# Fitting a helical minibinder around a tyrosine loop

A tyrosine flanked by a lysine and a glycine stood out in a loop of the target, an FMN-binding domain-containing protein from Bacillota. The starting design, a 76-residue minibinder, met that ring with side chains from both of its helices. All structures and binding changes described here were predicted by computation, and none was measured.

Target sequence: MSKKLVTVSLIATLLLSGCGNKNAAPKNNKAANENSAPAATEVAYKDGEYTKDSEPDKYGGYMTATVTVKDGKITDAKLVLYNGDGSEKDENYGKENGEIKNQEMYDKAQASLEGAKDYPKQLVEKQDITKVDSVTGATQNHDAYVELVSKMLEDAKAEK

Starting binder: GPFTEEQREEIRRIIEELQREIREALRILKAMVEIIREHPDGEGAAELREAIAEAKSFMGSYQQLMMLLDFLLEDN

Co-folded model of the target and the binder:
């Protein structure tokens, strides 16, 4: 790969050494609960607002899902899709250097973003991540969203 | 136009190599961002912010290339 990647790696290593800080960031965010039996009839989640980032996709982007639970129900859900540089995927997604160089590729990229807007809406409506259906053109975003939220909601249940 | 299967395999190998490089670049970018978050005015912060900007530019260029290569495989 190019010298730019090697240069970035070297700079980061030197600065970490200069800081002299241990890279342990394993903060266990275990909620200390008083033991009370959940009375849920179906899947009951602990009330709260949950936010989680996905692992990188094959293009280096990722997504952030936020789910709000109140009275054991999902009352709100948000999904933000990010480029690998941390900027939000927007109307420039699928362009090359600010220009639409390939209209078909651009249209597919934009359809993937538009279709993904449906997934948090479906989650709130259906209350069950396993019932969120894929939208044509947004299948990769569907699979990532389902995986991410499934892990998030398992954490919400495991806080017993 | 149609690519041969040998050409398709070579493009897939290139994509796999680029994916490995993107993952490493993202790891490095996240580490640099965390250093700036912990030490926003520390010694070398200005230089590190420039390295962060360069890494972001690199990620964007590779994202565009990866999307193009993937698109070419699906159309051929």
């Amino acid at each position: 790969m190019s010298k730019k990647l090697v240069t970035v790696s070297l700079i980061a290593t030197l600065l970490l050494s200069g800081c002299g800080n241990k890279n342990a960031a394993p903060k266990n965010n275990k909620a200390a609960n008083e033991n009370s039996a959940p009375a849920a009839t179906e899947v009951a989640y602990k009330d709260g607002e949950y936010t989680k980032d996905s692992e990188p996709d094959k293009y280096g982007g990722y997504m952030t899902a936020t789910v709000t639970v109140k009275d054991g129900k999902i009352t709100d859900a948000k999904l933000v899709l990010y480029n690998g540089d941390g900027s939000e995927k927007d109307e420039n997604y699928g362009k090359e250097n600010g220009e639409i160089k390939n209209q078909e590729m651009y249209d597919k990229a934009q359809a993937s973003l538009e279709g993904a807007k449906d997934y948090p809406k479906q989650l709130v409506e259906k209350q069950d991540i396993t019932k969120v259906d894929s939208v044509t053109g947004a299948t990769q975003n569907h699979d990532a969203y389902v995986e991410l939220v499934s892990k998030m909601l398992e954490d919400a249940k495991a806080e017993k | 136009g149609p690519f041969t299967e040998e050409q398709r395999e070579e493009i897939r190998r290139i994509i796999e190599e680029l994916q490995r490089e993107i993952r490493e670049a993202l790891r490095i970018l996240k580490a640099m961002v965390e250093i700036i978050r912990e030490h926003p005015d520390g010694e070398g912060a200005a230089e590190l912010r420039e390295a962060i900007a360069e890494a972001k530019s690199f990620m964007g260029s590779y994202q565009q290339l990866m999307m193009l290569l993937d698109f070419l495989l699906e159309d051929n």

That tyrosine was the target's Tyr59. Each step made one substitution in the parent sequence, meaning the best binder up to that point.

## 1. I22N

Ile22, in the binder's first helix, rested against target Tyr59. Replacing it with asparagine left computed binding about the same, and the parent sequence was kept. Asn22 only grazed target Pro56 and Gly60, but the binder shifted so that its Tyr62 met Tyr59 and hydrogen-bonded to the backbone of target Lys58. These gains may have offset the packing lost here and elsewhere.

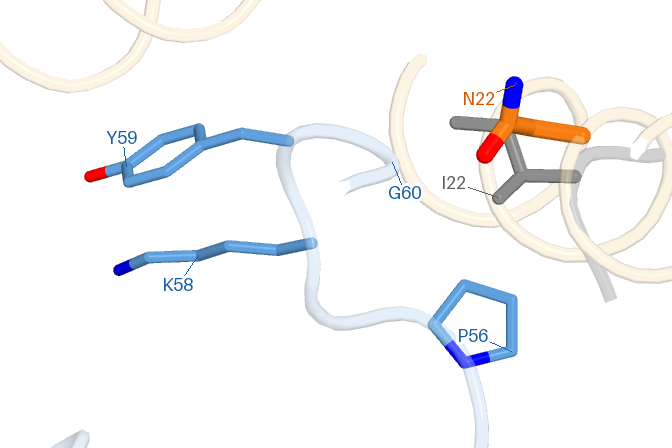
I22N near target Pro56, Lys58, Tyr59 and Gly60, with the old side chain in gray, the new one in orange and target residues in blue. Only one of the repeated predictions is pictured each time, with dashes for its possible hydrogen bonds; only those that persist from model to model count as bonds in the text.

## 2. F71W

In the binder's second helix, Phe71 lay against target Asn102, Glu104, Met105 and Lys108. Tryptophan here was predicted to impair binding. The variant could not be placed reliably, so it was only an inference that the larger ring fitted poorly.

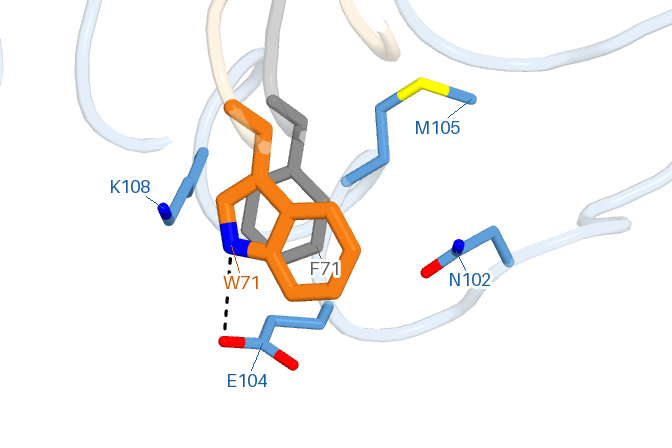
F71W with target Asn102, Glu104, Met105 and Lys108.

## 3. R23E

Binder Arg23, in the first helix, made only glancing contact with target Pro56. With glutamate in its place, computed binding went down. No dependable pose emerged, and the arginine's sparse contact did not explain the loss.

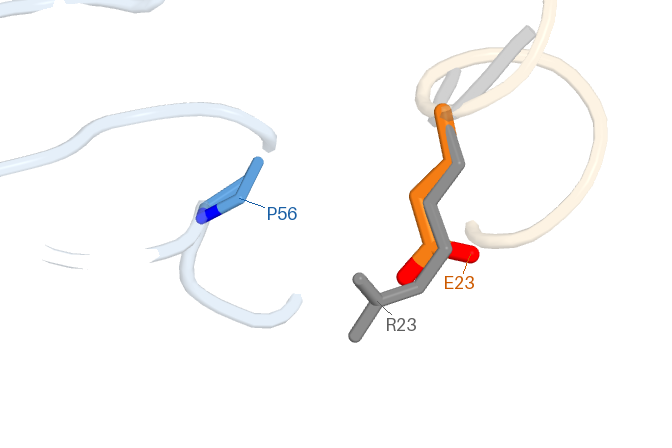
R23E beside target Pro56, with the variant laid onto the parent's pose.

## 4. F58I

Phe58 of the binder's second helix touched target Leu5. Isoleucine made no appreciable difference to predicted binding and was not retained. The binder moved, Ile58 met target Lys4, and binder Gln63 lost its hydrogen bond to target Asn83. An aromatic ring seemed dispensable here.

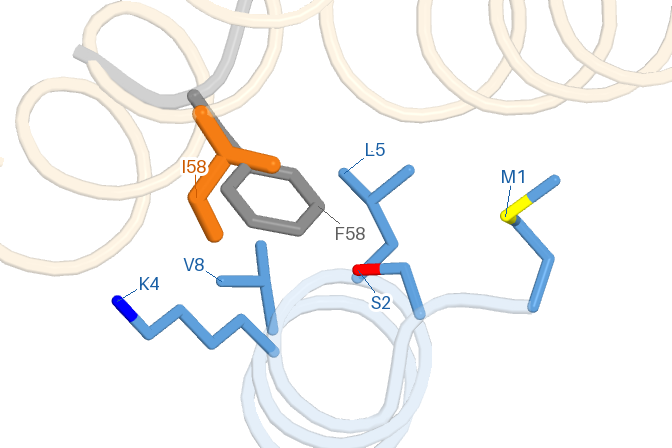
F58I with target Met1, Ser2, Lys4, Leu5 and Val8.

## 5. R23L

This step exchanged binder Arg23, at the fringe of target Pro56, for leucine. The substitution was predicted to impair binding, and the pose was uncertain. Since both an acidic and a nonpolar replacement fared worse, arginine's charge or reach may have mattered in a way the contacts did not show.

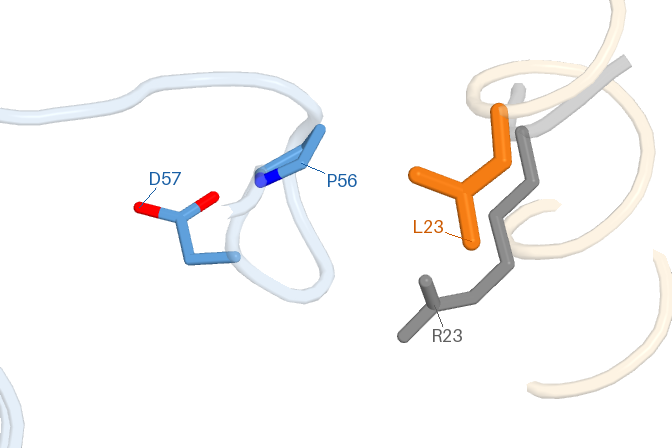
R23L near target Pro56 and Asp57.

## 6. F71K

Lysine replaced binder Phe71, whose ring covered the target patch around Glu104 and Met105. Computed binding went down sharply, and the model gave no trustworthy placement. Taken with the tryptophan result, this suggested that the patch preferred a nonpolar ring of moderate size, even with an acidic residue nearby.

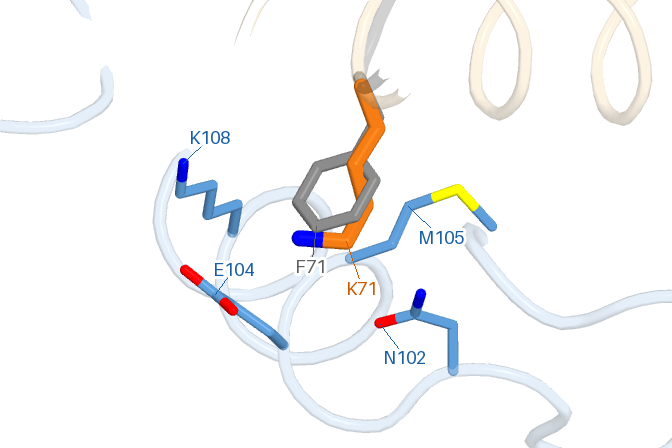
F71K laid onto the parent's pose, with target Asn102, Glu104, Met105 and Lys108.

## 7. Q64Y

Gln64, in the binder's second helix, leaned on target Glu96 and hydrogen-bonded to the backbone of target Asn97. Tyrosine was predicted to improve binding greatly, and this variant became the parent sequence. Tyr64 gave up the hydrogen bond but spread across target Gly94, Lys95, Glu96 and Met105. Its broad, rigid ring probably buried more surface between the target's loop and helix. The pose also shifted: binder Gln19 gained a hydrogen bond to the backbone of target Lys58, while binder Ile22 left Tyr59.

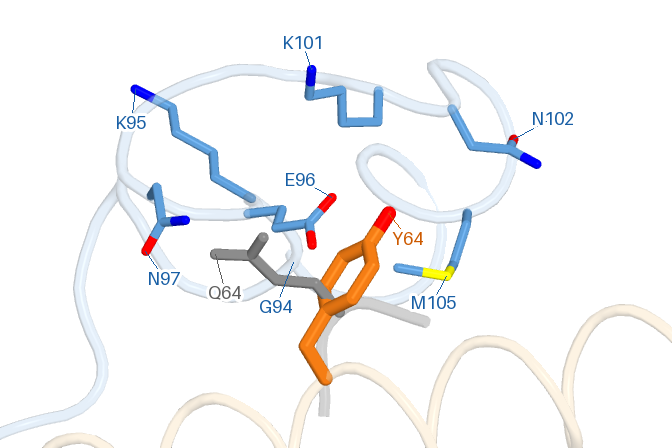
Q64Y among target residues including Gly94, Lys95, Glu96, Asn97 and Met105.

## 8. L26I

Leu26 of the binder's first helix sat against target Pro56. Computed binding went up with isoleucine, which was carried forward. Ile26 reached target Gly60 as well as Pro56, and a change of pose brought binder Leu29 onto target Asp85. Isoleucine branches closer to the backbone than leucine, a shape that may have nestled better against the glycine.

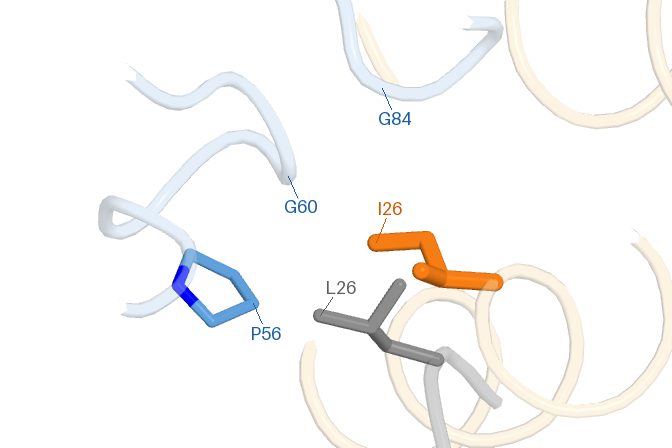
L26I with target Pro56, Gly60 and Gly84.

## 9. Q63E

From the second helix, binder Gln63 formed a hydrogen bond with target Asn83. The change to glutamate sent computed binding down. In the shifted pose, Glu63 merely brushed target Tyr59, Asn83, Lys89 and Tyr93. Glutamate lacks the amide's hydrogen-bond donor, and it probably left a charge without a good partner.

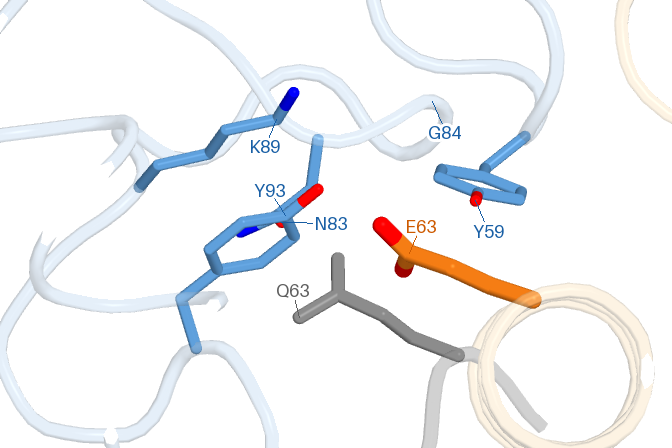
Q63E with target Tyr59, Asn83, Gly84, Lys89 and Tyr93.

## 10. D70L

Binder Asp70, in the second helix, made a salt bridge with target Lys58 and both touched and hydrogen-bonded to Tyr59. With leucine, computed binding held roughly steady, so the parent sequence kept aspartate. Leu70 lay against both target residues. Elsewhere, binder Ile26 left target Gly60, while new contacts included a salt bridge from binder Lys30 to target Asp53. Such gains may have compensated for the lost polar bonds.

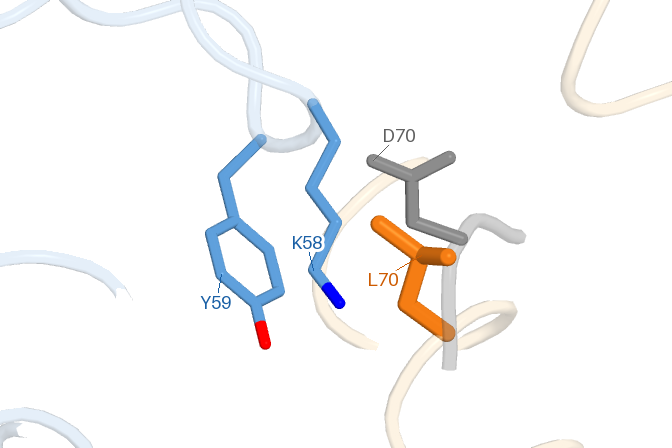
D70L beside target Lys58 and Tyr59.

## 11. Q19V

Gln19, in the binder's first helix, lay along target Lys58 and hydrogen-bonded to its backbone. Valine was predicted to impair binding. It still touched Lys58, but its side chain could not form the hydrogen bond, a likely reason for the decline. Binder Met67 also lost contact with target Met105.

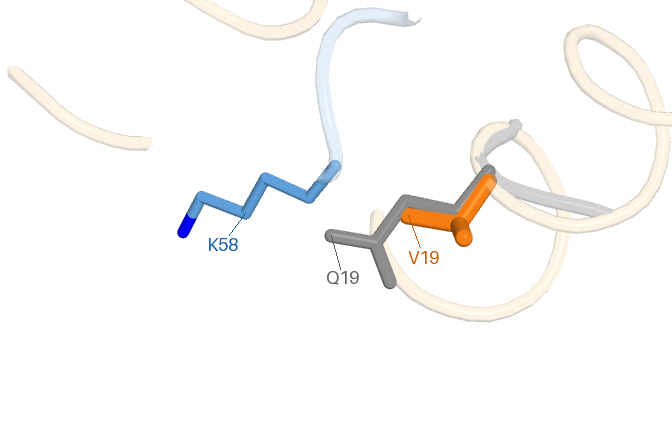
Q19V beside target Lys58, with the parent laid onto the new pose.

## 12. M59I

Met59 of the binder's second helix covered target Gly84 and Asp85. Isoleucine was predicted to improve binding and joined the parent sequence. Ile59 kept the same partners, while binder Gln63 added packing against target Asn83. A shorter, less flexible side chain may have seated this loop more snugly.

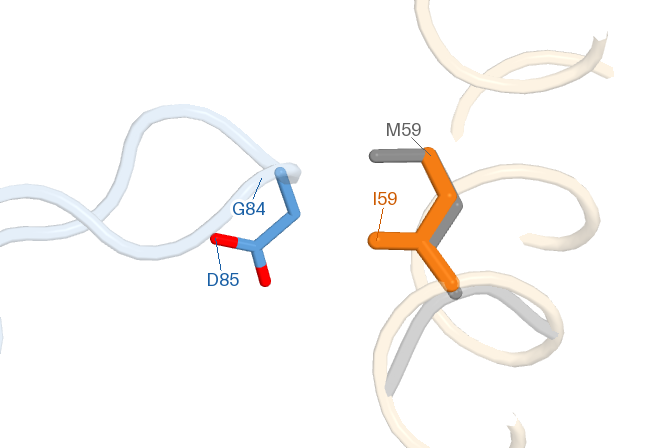
M59I with target Gly84 and Asp85, the parent laid onto the new pose.

## 13. K56R

Binder Lys56, a turn earlier in that helix, rested on target Asp85. Arginine left computed binding essentially unchanged and was not adopted. The pose moved but the contact persisted, suggesting that either long, basic side chain could serve.

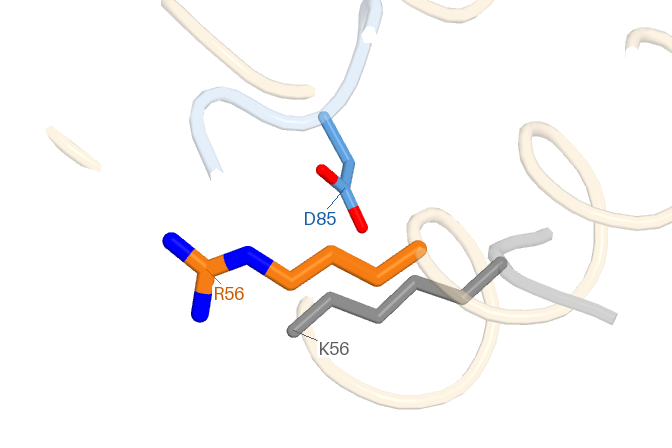
K56R next to target Asp85.

## 14. A55I

The neighbouring binder residue, Ala55, scarcely reached target Val8. Predicted binding stayed about level with isoleucine, and alanine remained. Ile55 found no consistent partner on the target, so its extra nonpolar surface apparently went unused.

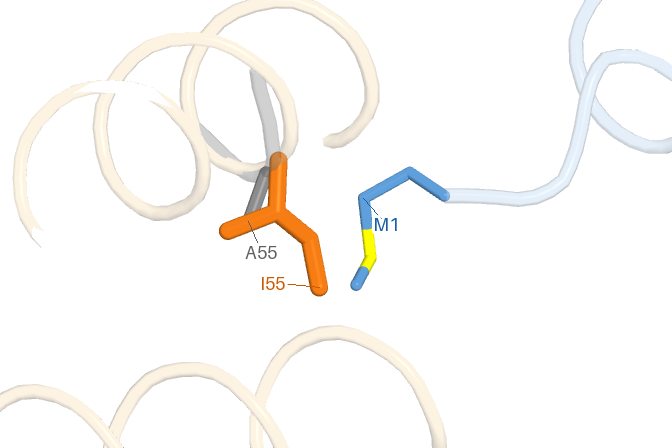
A55I with target Met1, the parent laid onto the new pose.

## 15. I22F

In the current parent sequence, binder Ile22 sat against target Gly60. When phenylalanine took its place, computed binding went down steeply. Phe22 touched both Tyr59 and Gly60, and the binder shifted. Because the smaller asparagine had been tolerated, albeit in an earlier parent, the ring's bulk may have disturbed the fit despite the added contact.

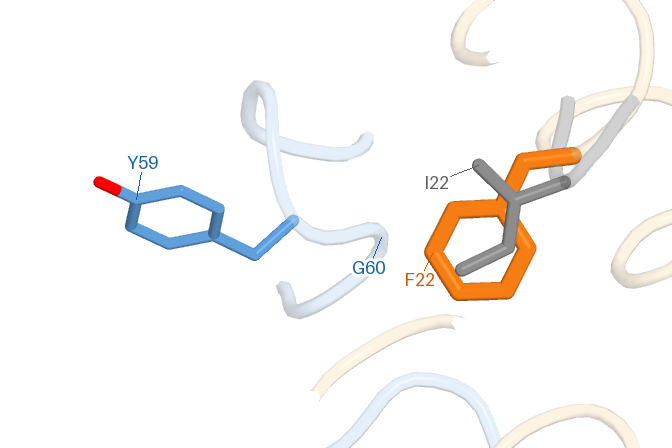
I22F against target Tyr59 and Gly60.

## 16. M67L

Met67, in the binder's second helix, lay against target Tyr59 and Tyr93. Leucine had little effect on computed binding and was not carried forward. It touched the same rings, which appeared to accept either aliphatic side chain.

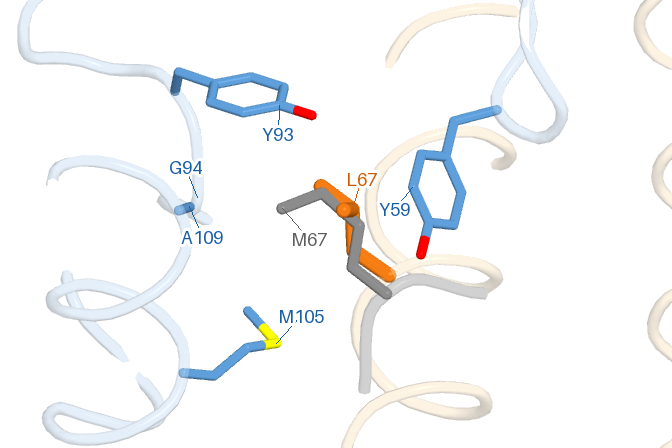
M67L with target Tyr59, Tyr93, Gly94, Met105 and Ala109.

## The resulting design and the target's preferences

The best design combined L26I/M59I/Q64Y. Its predicted binding was far better than that of the start, and its interface was modelled with confidence.

Final binder: GPFTEEQREEIRRIIEELQREIREAIRILKAMVEIIREHPDGEGAAELREAIAEAKSFIGSYQYLMMLLDFLLEDN

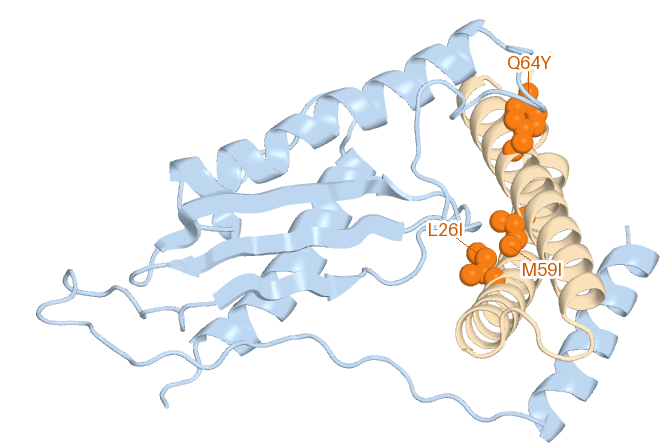
The final complex, with the target in pale blue, the binder in pale orange and side chains that differ from the start as orange spheres.

The predictions favored aromatic cover around target Met105. Tyrosine at binder position 64 gave the largest gain, and phenylalanine at 71 outperformed both tryptophan and lysine. Against the target loops bearing Gly60 and Gly84, they favored compact, branched isoleucines at binder positions 26 and 59. Target Tyr59 accepted methionine or leucine at binder position 67, and aspartate or leucine at 70.

Among polar residues, the models preferred glutamine at binder positions 19 and 63, hydrogen-bonded to the target's Lys58 backbone and Asn83 respectively. They also preferred arginine at 23, for unclear reasons, whereas the substitutions tried at 55, 56 and 58 mattered little. The choices to avoid, by these predictions, were those that removed the glutamine hydrogen bonds and, above all, a bulky ring at position 22 or lysine at 71.